The starting design was a 64-residue minibinder that lay with its first two helices against a largely helical patch of bacterial archease. This note describes computed structures and predicted binding effects; nothing in it was measured.

Target sequence: MDKIYELIDHTADLSIKVYGKDLEELLKNCSAAMMDVICDLNTIELKNQYSVSSSGNSEEELLVNLLQELLYLHEVKKLLFCKFEFKINDNIKNREVEGNVWGEEIDFSRHDLLNDIKGVTYSDLKVEHKNGKLSAKITFDI

Starting binder sequence: MTAEEVFEFFRDLYGRYPVPDPFKFADRLKDDLLAEAPNDEQRREVEIAFDRVRRYLEEEERRQ

Computed backbone of the complex, before any changes:
């Protein structure tokens, strides 16, 4: 199976580059990549479904806000996710994403938490459009 | 978690990224932690912590 992201560097922060054919796929792949950085996706079982939503004034803001919502659920409700389904609705004022994520509560006998992501860095984040595809470089504060 | 530990958990999350509406964020976090609380003792600790959180945010707002 082809990787959905590539590690870029080995600084105190962790950067990844993620691709998608459109914004919905880019958001899905970014979400999956972030969770895979936290915990091997293959160890996460599809036990529960959770509704998620987010919004932003730009593609970049929408992406960051969505990832931060997933981090909130992970930190506060002790959840891990391995499947993602999003639909983007652009309305008069802003961009909105709605969807579902699937996963389970953390089980320390099965899940090895590889990284503690503190947040997503805002600076220099840009969603790039090239050759009809999208990409984003995301830096996590670990 | 003791009330002190709950307050520090709030401080950690609140400090990670810009929060557009700090009071709304605090209300959400309080509700989520109350829902996750296993017993009345833990619910009481959360209530105590969020009295302190409110004062903390009110002080921050005044300094702005």
């Amino acid at each position: 199976m082809d990787k959905i992201y590539e590690l870029i560097d080995h600084t105190a922060d962790l950067s990844i580059k993620v691709y998608g054919k459109d914004l919905e796929e880019l958001l899905k792949n970014c979400s999956a990549a972030m969770m895979d950085v936290i915990c091997d996706l293959n160890t996460i079982e599809l036990k529960n479904q959770y509704s998620v939503s987010s919004s932003g004034n730009s593609e970049e803001e929408l992406l960051v806000n969505l990832l931060q919502e997933l981090l909130y659920l992970h930190e506060v409700k002790k959840l891990l996710f391995c499947k993602f389904e999003f639909k983007i609705n652009d309305n008069i004022k802003n961009r909105e994403v709605e969807g579902n994520v699937w996963g389970e509560e953390i089980d320390f006998s099965r899940h090895d938490l590889l990284n503690d992501i503190k947040g997503v860095t805002y600076s220099d984040l840009k969603v790039e459009h090239k050759n009809g595809k999208l990409s984003a470089k995301i830096t996590f504060d670990i | 978690m003791t009330a002190e530990e709950v307050f520090e958990f709030f401080r950690d999350l609140y400090g990670r990224y810009p929060v557009p509406d700090p009071f709304k964020f605090a209300d959400r976090l309080k509700d989520d932690l109350l829902a996750e609380a296993p017993n009345d003792e833990q619910r009481r600790e959360v209530e105590i912590a969020f009295d302190r959180v409110r004062r903390y945010l009110e002080e921050e707002e005044r300094r702005q």

On the binder's first helix, F9 rested on target V76, L13 on E75 and Y17 on Q68, while R16 formed a salt bridge with E75 and lay against K118. On its second helix, F25, R28, L29 and D32 surrounded target Y72, with L29 and D32 also reaching V76. Binder R28 paired with target E69, and binder D32 hydrogen-bonded to Y72 and paired with K77. Each design below was compared with the template, the best design up to that point, initially this one.

## Design 1

According to the structural model, L13->Y greatly decreased binding. Binder L13 had packed against target E75, whereas the tyrosine only grazed Q68, and binder R16 lost its salt bridge to E75. The aromatic ring was probably too bulky for this spot on the first helix.

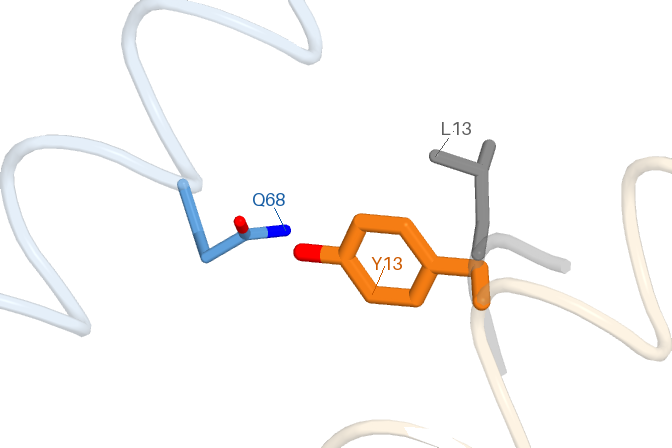
L13->Y near target Q68, with the old binder laid onto the new pose; in close-ups, old side chains are gray, new ones orange and target residues blue. The close-ups each come from a single predicted structure, whose polar contacts are dashed; only those that persist from model to model count as bonds in the text.

## Design 2

After P18->A, R28->H, D32->N and E36->R, the predicted affinity was much lower. No reliable bound arrangement emerged. The mutations removed the binder charges that had paired with target E69 and K77 and put an arginine near K77, so poorer charge matching was a plausible cause, though no single mutation could be blamed.

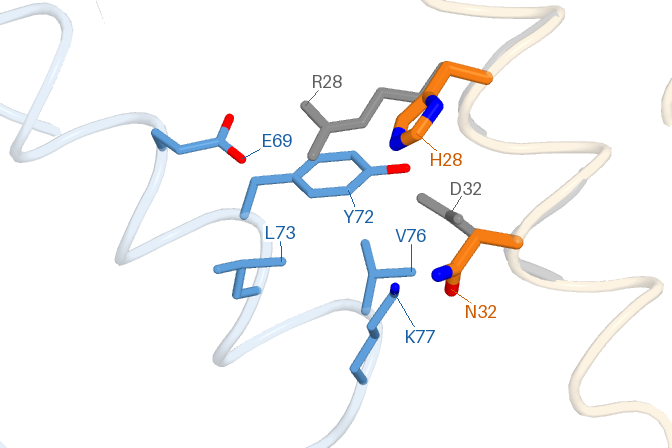
D32->N and R28->H, laid onto the template's pose, with target E69, Y72 and K77.

## Design 3

R16->W in the binder's first helix was expected to lower affinity. The tryptophan spread over target K118, G119, T121 and D141, and hydrogen bonds formed to Q68 and the K118 backbone. However, the salt bridge to target E75 disappeared, as did the packing of binder L13 on that residue. The broader footprint apparently did not make up for letting go of E75.

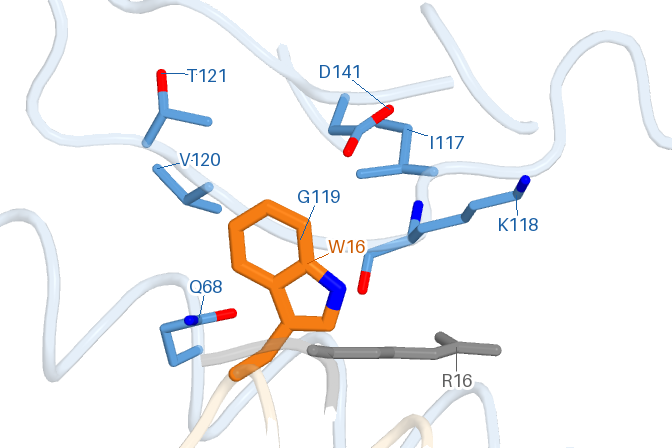
R16->W with target Q68, K118, G119, T121 and D141.

## Design 4

With D32->E, the binder was expected to bind far less tightly. The glutamate still hydrogen-bonded to target Y72 and touched K77, but the salt bridge to K77 and the packing on V76 were gone. Since the charge was unchanged, the extra methylene probably moved the carboxylate out of a position that served Y72 and K77 together.

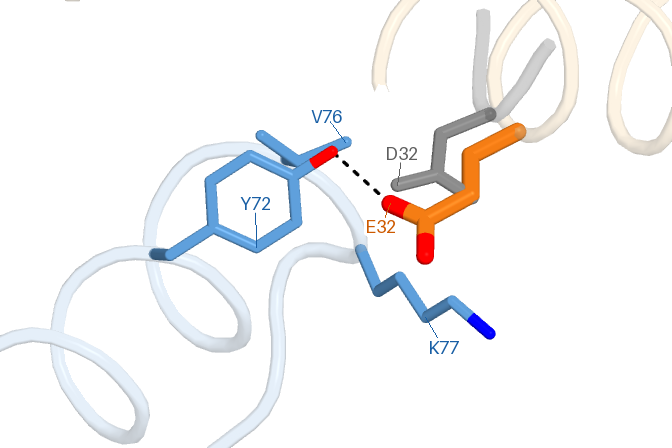
D32->E with target Y72, V76 and K77.

## Design 5

This design carried F9->L, which was predicted to destabilize binding. Binder F9 had packed on target V76, but the leucine made no lasting contact, and L13, one helical turn away, came off E75. Leucine was hydrophobic too, but seemingly lacked the reach of the ring.

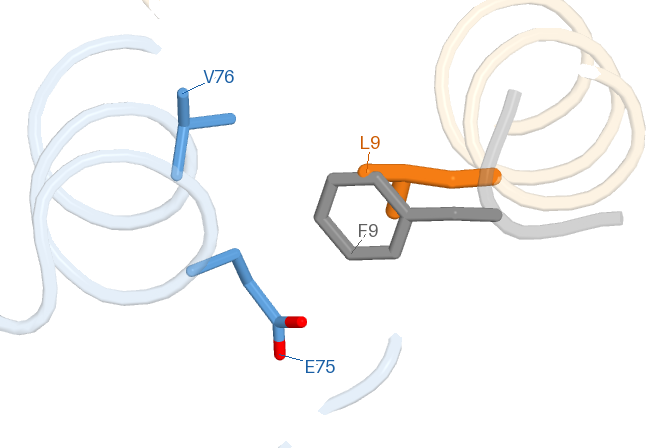
F9->L with target E75 and V76.

## Design 6

For the design combining F9->R, L13->K, D21->S and D32->E, modelled binding was much weaker than the template's. Its placement on the target was uncertain. D32->E had already been costly alone, and charged side chains at binder positions 9 and 13 may also have spoiled nonpolar packing on target V76 and E75. Binder D21, in the loop, had had no regular contact to lose.

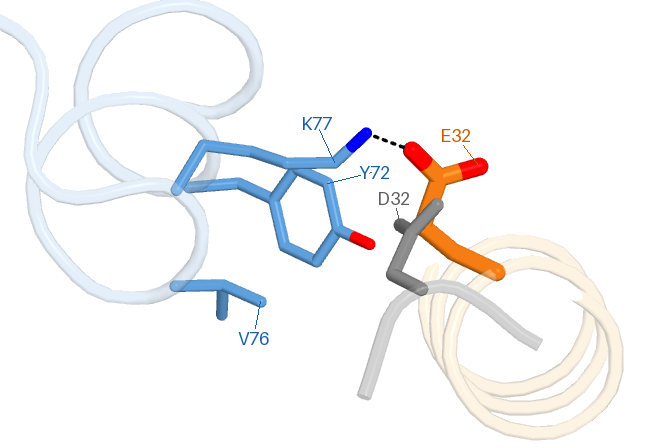
D32->E with target Y72, V76 and K77.

## Design 7

According to the model, E36->M increased binding. Binder E36, on the second helix, had only brushed target V76 and K77, whereas methionine packed against both. A flexible, uncharged side chain probably covered the valine and the aliphatic stem of the lysine better than a carboxylate could. This design became the template.

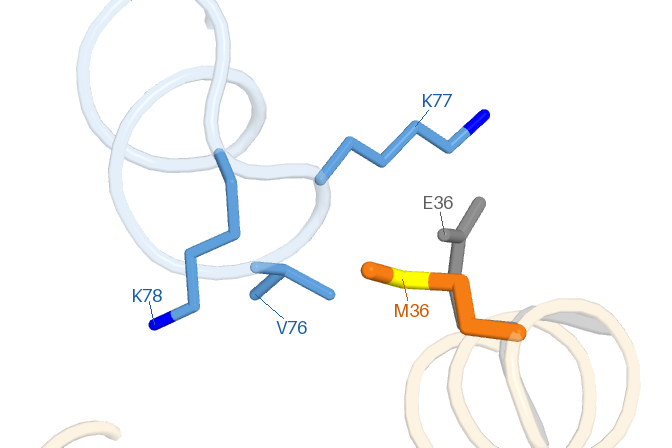
E36->M with target V76, K77 and K78.

## Design 8

After Y17->L, P18->G, P20->K and L29->M, the computed affinity was higher. Binder L17 kept the packing on target Q68 and added a backbone hydrogen bond to it, along with contact to Y72. In the loop, K20 formed a new salt bridge with target E61, while G18, like the proline before it, stayed clear of the target. Binder M29 remained on V76 and traded packing on Y72 for a backbone hydrogen bond to it.

Unchanged binder residues also gained contacts: F9 with E75, L13 with Y72 and L33 with V76. This suggested that both helices had settled more snugly, although no one mutation could be credited. All four were carried into the new template.

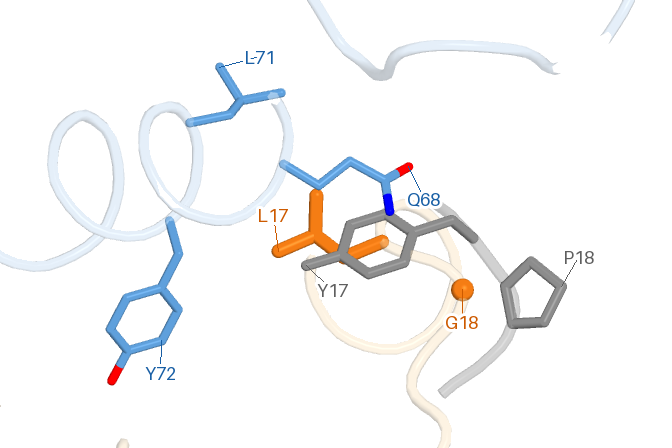
Y17->L and P18->G with target Q68, L71 and Y72.

## Design 9

Together, F9->M, L17->M, R28->M and L33->F were expected to lower affinity sharply. Binder M28 could not pair with target E69 and hardly met Y72, M9 kept V76 but lost E75, and M17 kept its packing without the backbone hydrogen bond to Q68. Binder F33 still lay on V76, but M29 left that residue and L13 left E75. Hydrophobic side chains alone apparently could not preserve the fit.

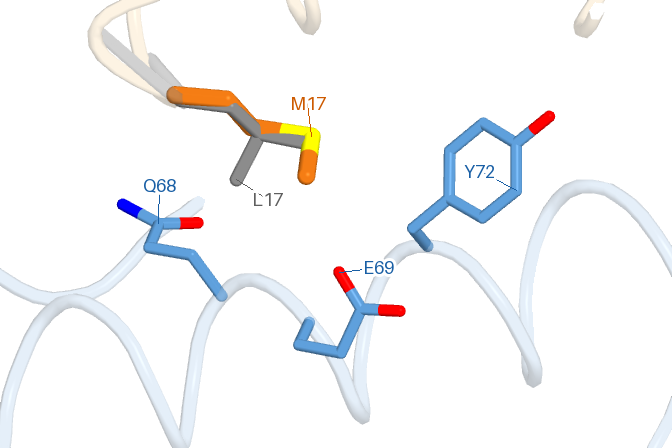
L17->M with target Q68, E69 and Y72, the old binder laid onto the new pose.

## Design 10

With L13->Y, R16->I, L17->E and R28->Y, the binder was expected to bind much less tightly. The model gave no dependable placement. The set repeated the tyrosine of design 1, removed the arginines that paired with target E75 and E69, and put an acid where leucine had packed on Q68 and Y72. Any of these could have contributed.

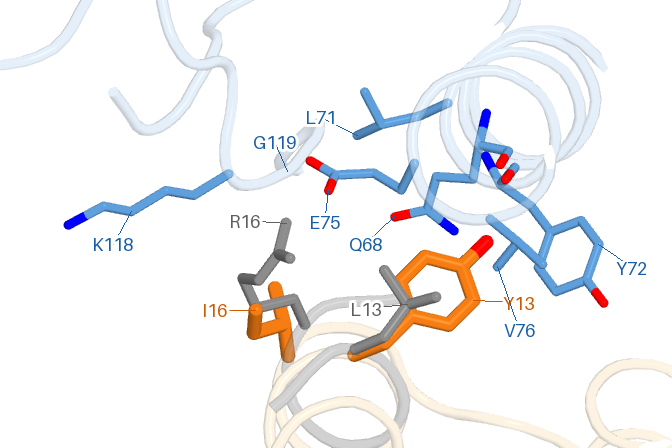
L13->Y and R16->I, laid onto the template's pose, with target Y72, E75 and K118.

## Design 11

The mutation here was D32->N, predicted to be strongly destabilizing for binding. The complex could not be modelled with confidence. Asparagine is close to aspartate in size but has no charge with which to pair with target K77. Taken with design 4, this implied that binder position 32 needed both the negative charge and the short side chain.

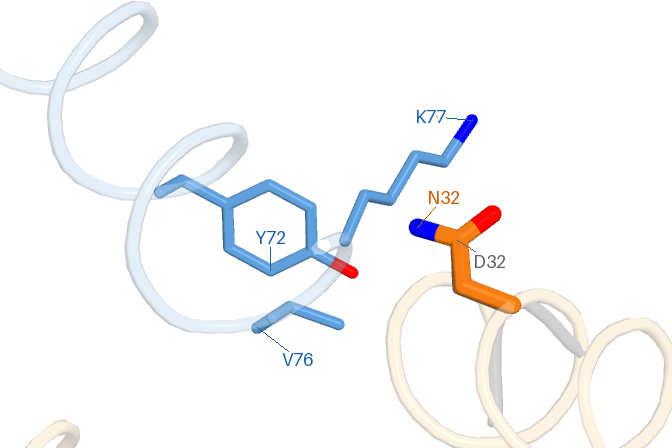
D32->N, laid onto the template's pose, with target Y72, V76 and K77.

## Design 12

For F9->V, L13->Q, K20->M and R28->Q combined, predicted binding was far weaker than the template's. Binder Q13 hydrogen-bonded to target E75 and packed on Y72 and V76, and M36 reached K78. However, V9 and M20 lost touch with the target, and the salt bridges to E61 and E69 vanished. Packing on Y72 thinned at binder positions 17, 28 and 32, and L17 lost its hydrogen bond to Q68. These losses presumably outweighed the gains.

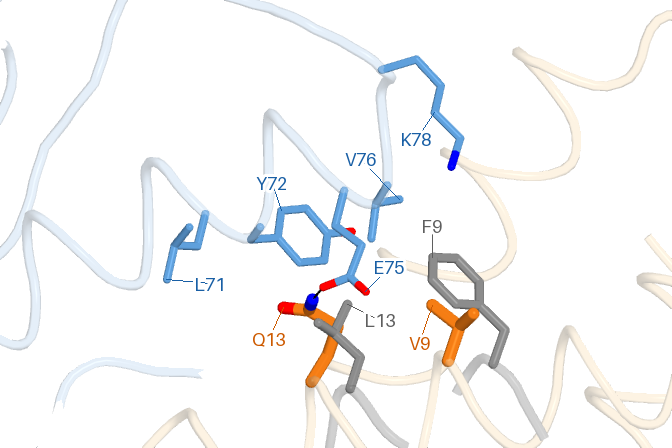
L13->Q and F9->V with target Y72, E75, V76 and K78.

## Design 13

In the structural model, L17->A decreased binding. The backbone hydrogen bond to target Q68 survived, but the alanine packed on neither Q68 nor Y72. Binder L13 also left Y72, although R16 gained packing on E75. Position 17 thus seemed to need a side chain large enough to fill the space beside Q68 and Y72.

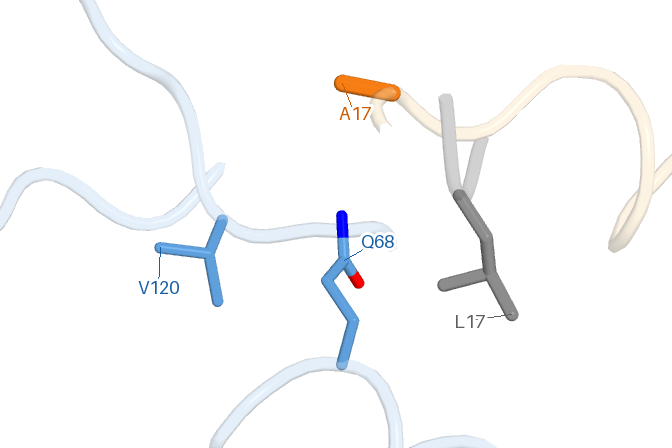
L17->A with target Q68 and V120, the old binder laid onto the new pose.

## Design 14

After R16->H, L17->M, K20->E and L33->I, the predicted affinity was about the same, and the template was retained. Binder M17 reproduced the leucine's contacts, and H16 still lay on target K118. Yet the salt bridges to E75 and E61 and the hydrogen bond to the K118 backbone were lost. Binder I33 scarcely reached V76, M36 shifted from V76 to K78, and L13 left Y72. The contacts did not explain this tolerance, but it suggested that neither salt bridge was indispensable.

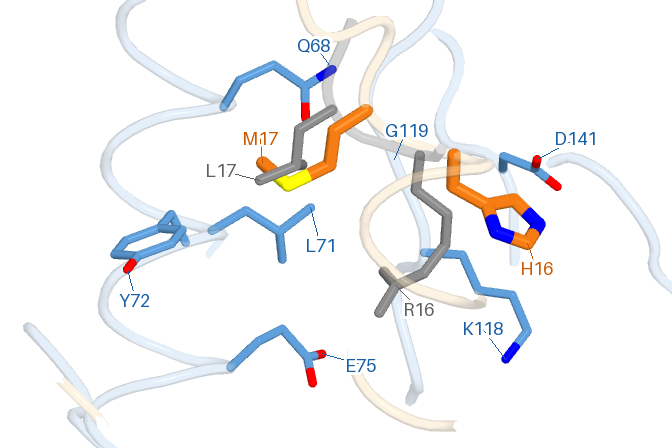
R16->H and L17->M with target Q68, Y72, E75 and K118.

## Design 15

M36->Q in the binder was expected to leave affinity essentially intact. Glutamine kept the packing on target K77 and replaced the packing on V76 with a hydrogen bond to its backbone. The position therefore appeared to accept a long, neutral side chain, polar or not. The template kept its methionine.

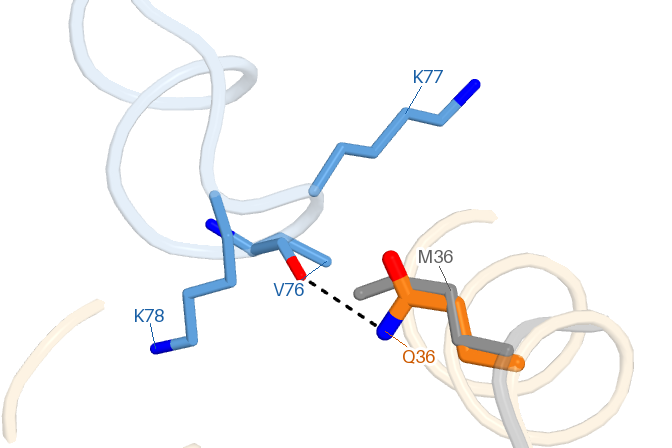
M36->Q with target V76, K77 and K78.

## Design 16

With R28->E, the binder was expected to bind less tightly. The arginine had paired with target E69 while lying against Y72, whereas the glutamate formed no salt bridge and only skimmed the ring. A shorter, negative side chain near E69 probably sacrificed both attraction and packing.

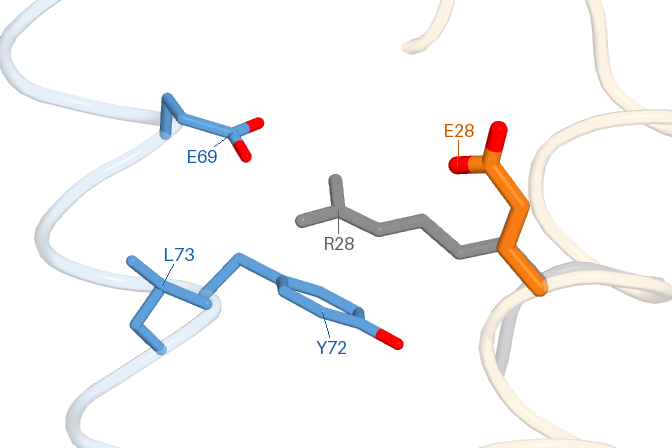
R28->E with target E69, Y72 and L73.

## Design 17

This design combined F9->M, R16->K, L17->M and M36->E, a set predicted to destabilize binding severely. Binder M9 made only glancing contact with target E75 and V76, and M17 kept Y72 but lost Q68. Binder K16 held on to K118 and gained a backbone hydrogen bond to Q68, but did not pair with E75, and K20 parted from E61. Binder E36 left V76 and sat close to the like charge of target E105. Because that mutation reversed the gain of design 7, it probably accounted for part of the loss.

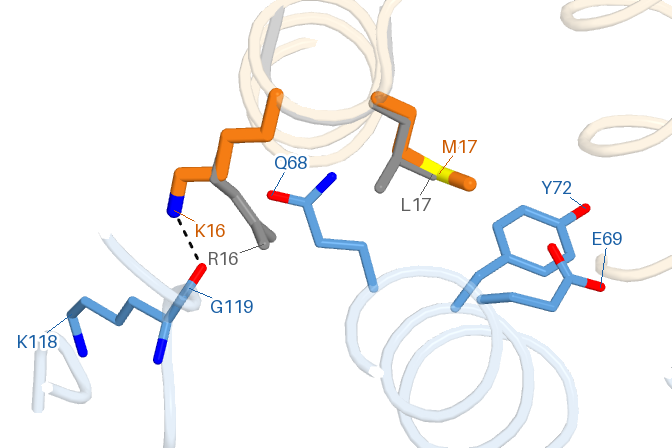
R16->K and L17->M with target Q68, Y72 and K118, the old binder laid onto the new pose.

## Best design and target preferences

The best design overall was design 8, which carried Y17->L, P18->G, P20->K, L29->M and E36->M. It was predicted to bind far better than the starting design, and its interface was modelled with confidence.

Final binder sequence: MTAEEVFEFFRDLYGRLGVKDPFKFADRMKDDLLAMAPNDEQRREVEIAFDRVRRYLEEEERRQ

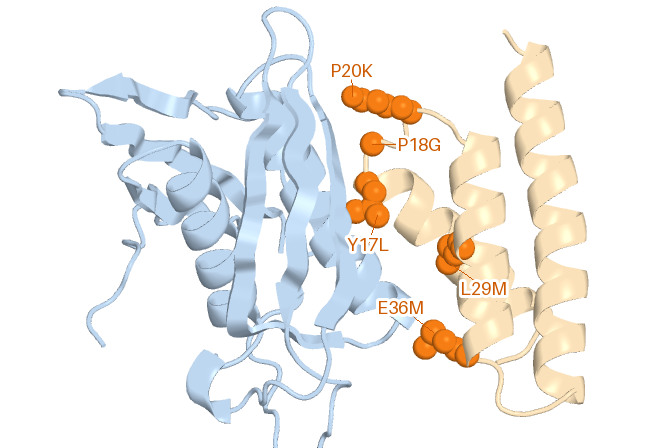
The final complex, with the target pale blue, the binder pale orange and side chains that differ from the start as orange spheres.

The predictions favored a binder that enclosed target Y72 and V76 with nonpolar side chains and matched the charges around them. Binder D32 appeared especially demanding, as a short acid serving both Y72 and K77, while R28 supplied a long, positive side chain for E69 and Y72. Packing was best served by an aromatic ring at binder position 9, leucine at 13, leucine or possibly methionine at 17, and methionine or glutamine at 36, with F25, M29 and L33 completing the surface. Binder R16 and K20 paired with target E75 and E61, but could be replaced in at least one combination.

The predictions argued against lengthening or neutralizing D32, shrinking the side chains at 9 or 17, placing tyrosine at 13 or tryptophan at 16, and putting an acid at 28 or 36.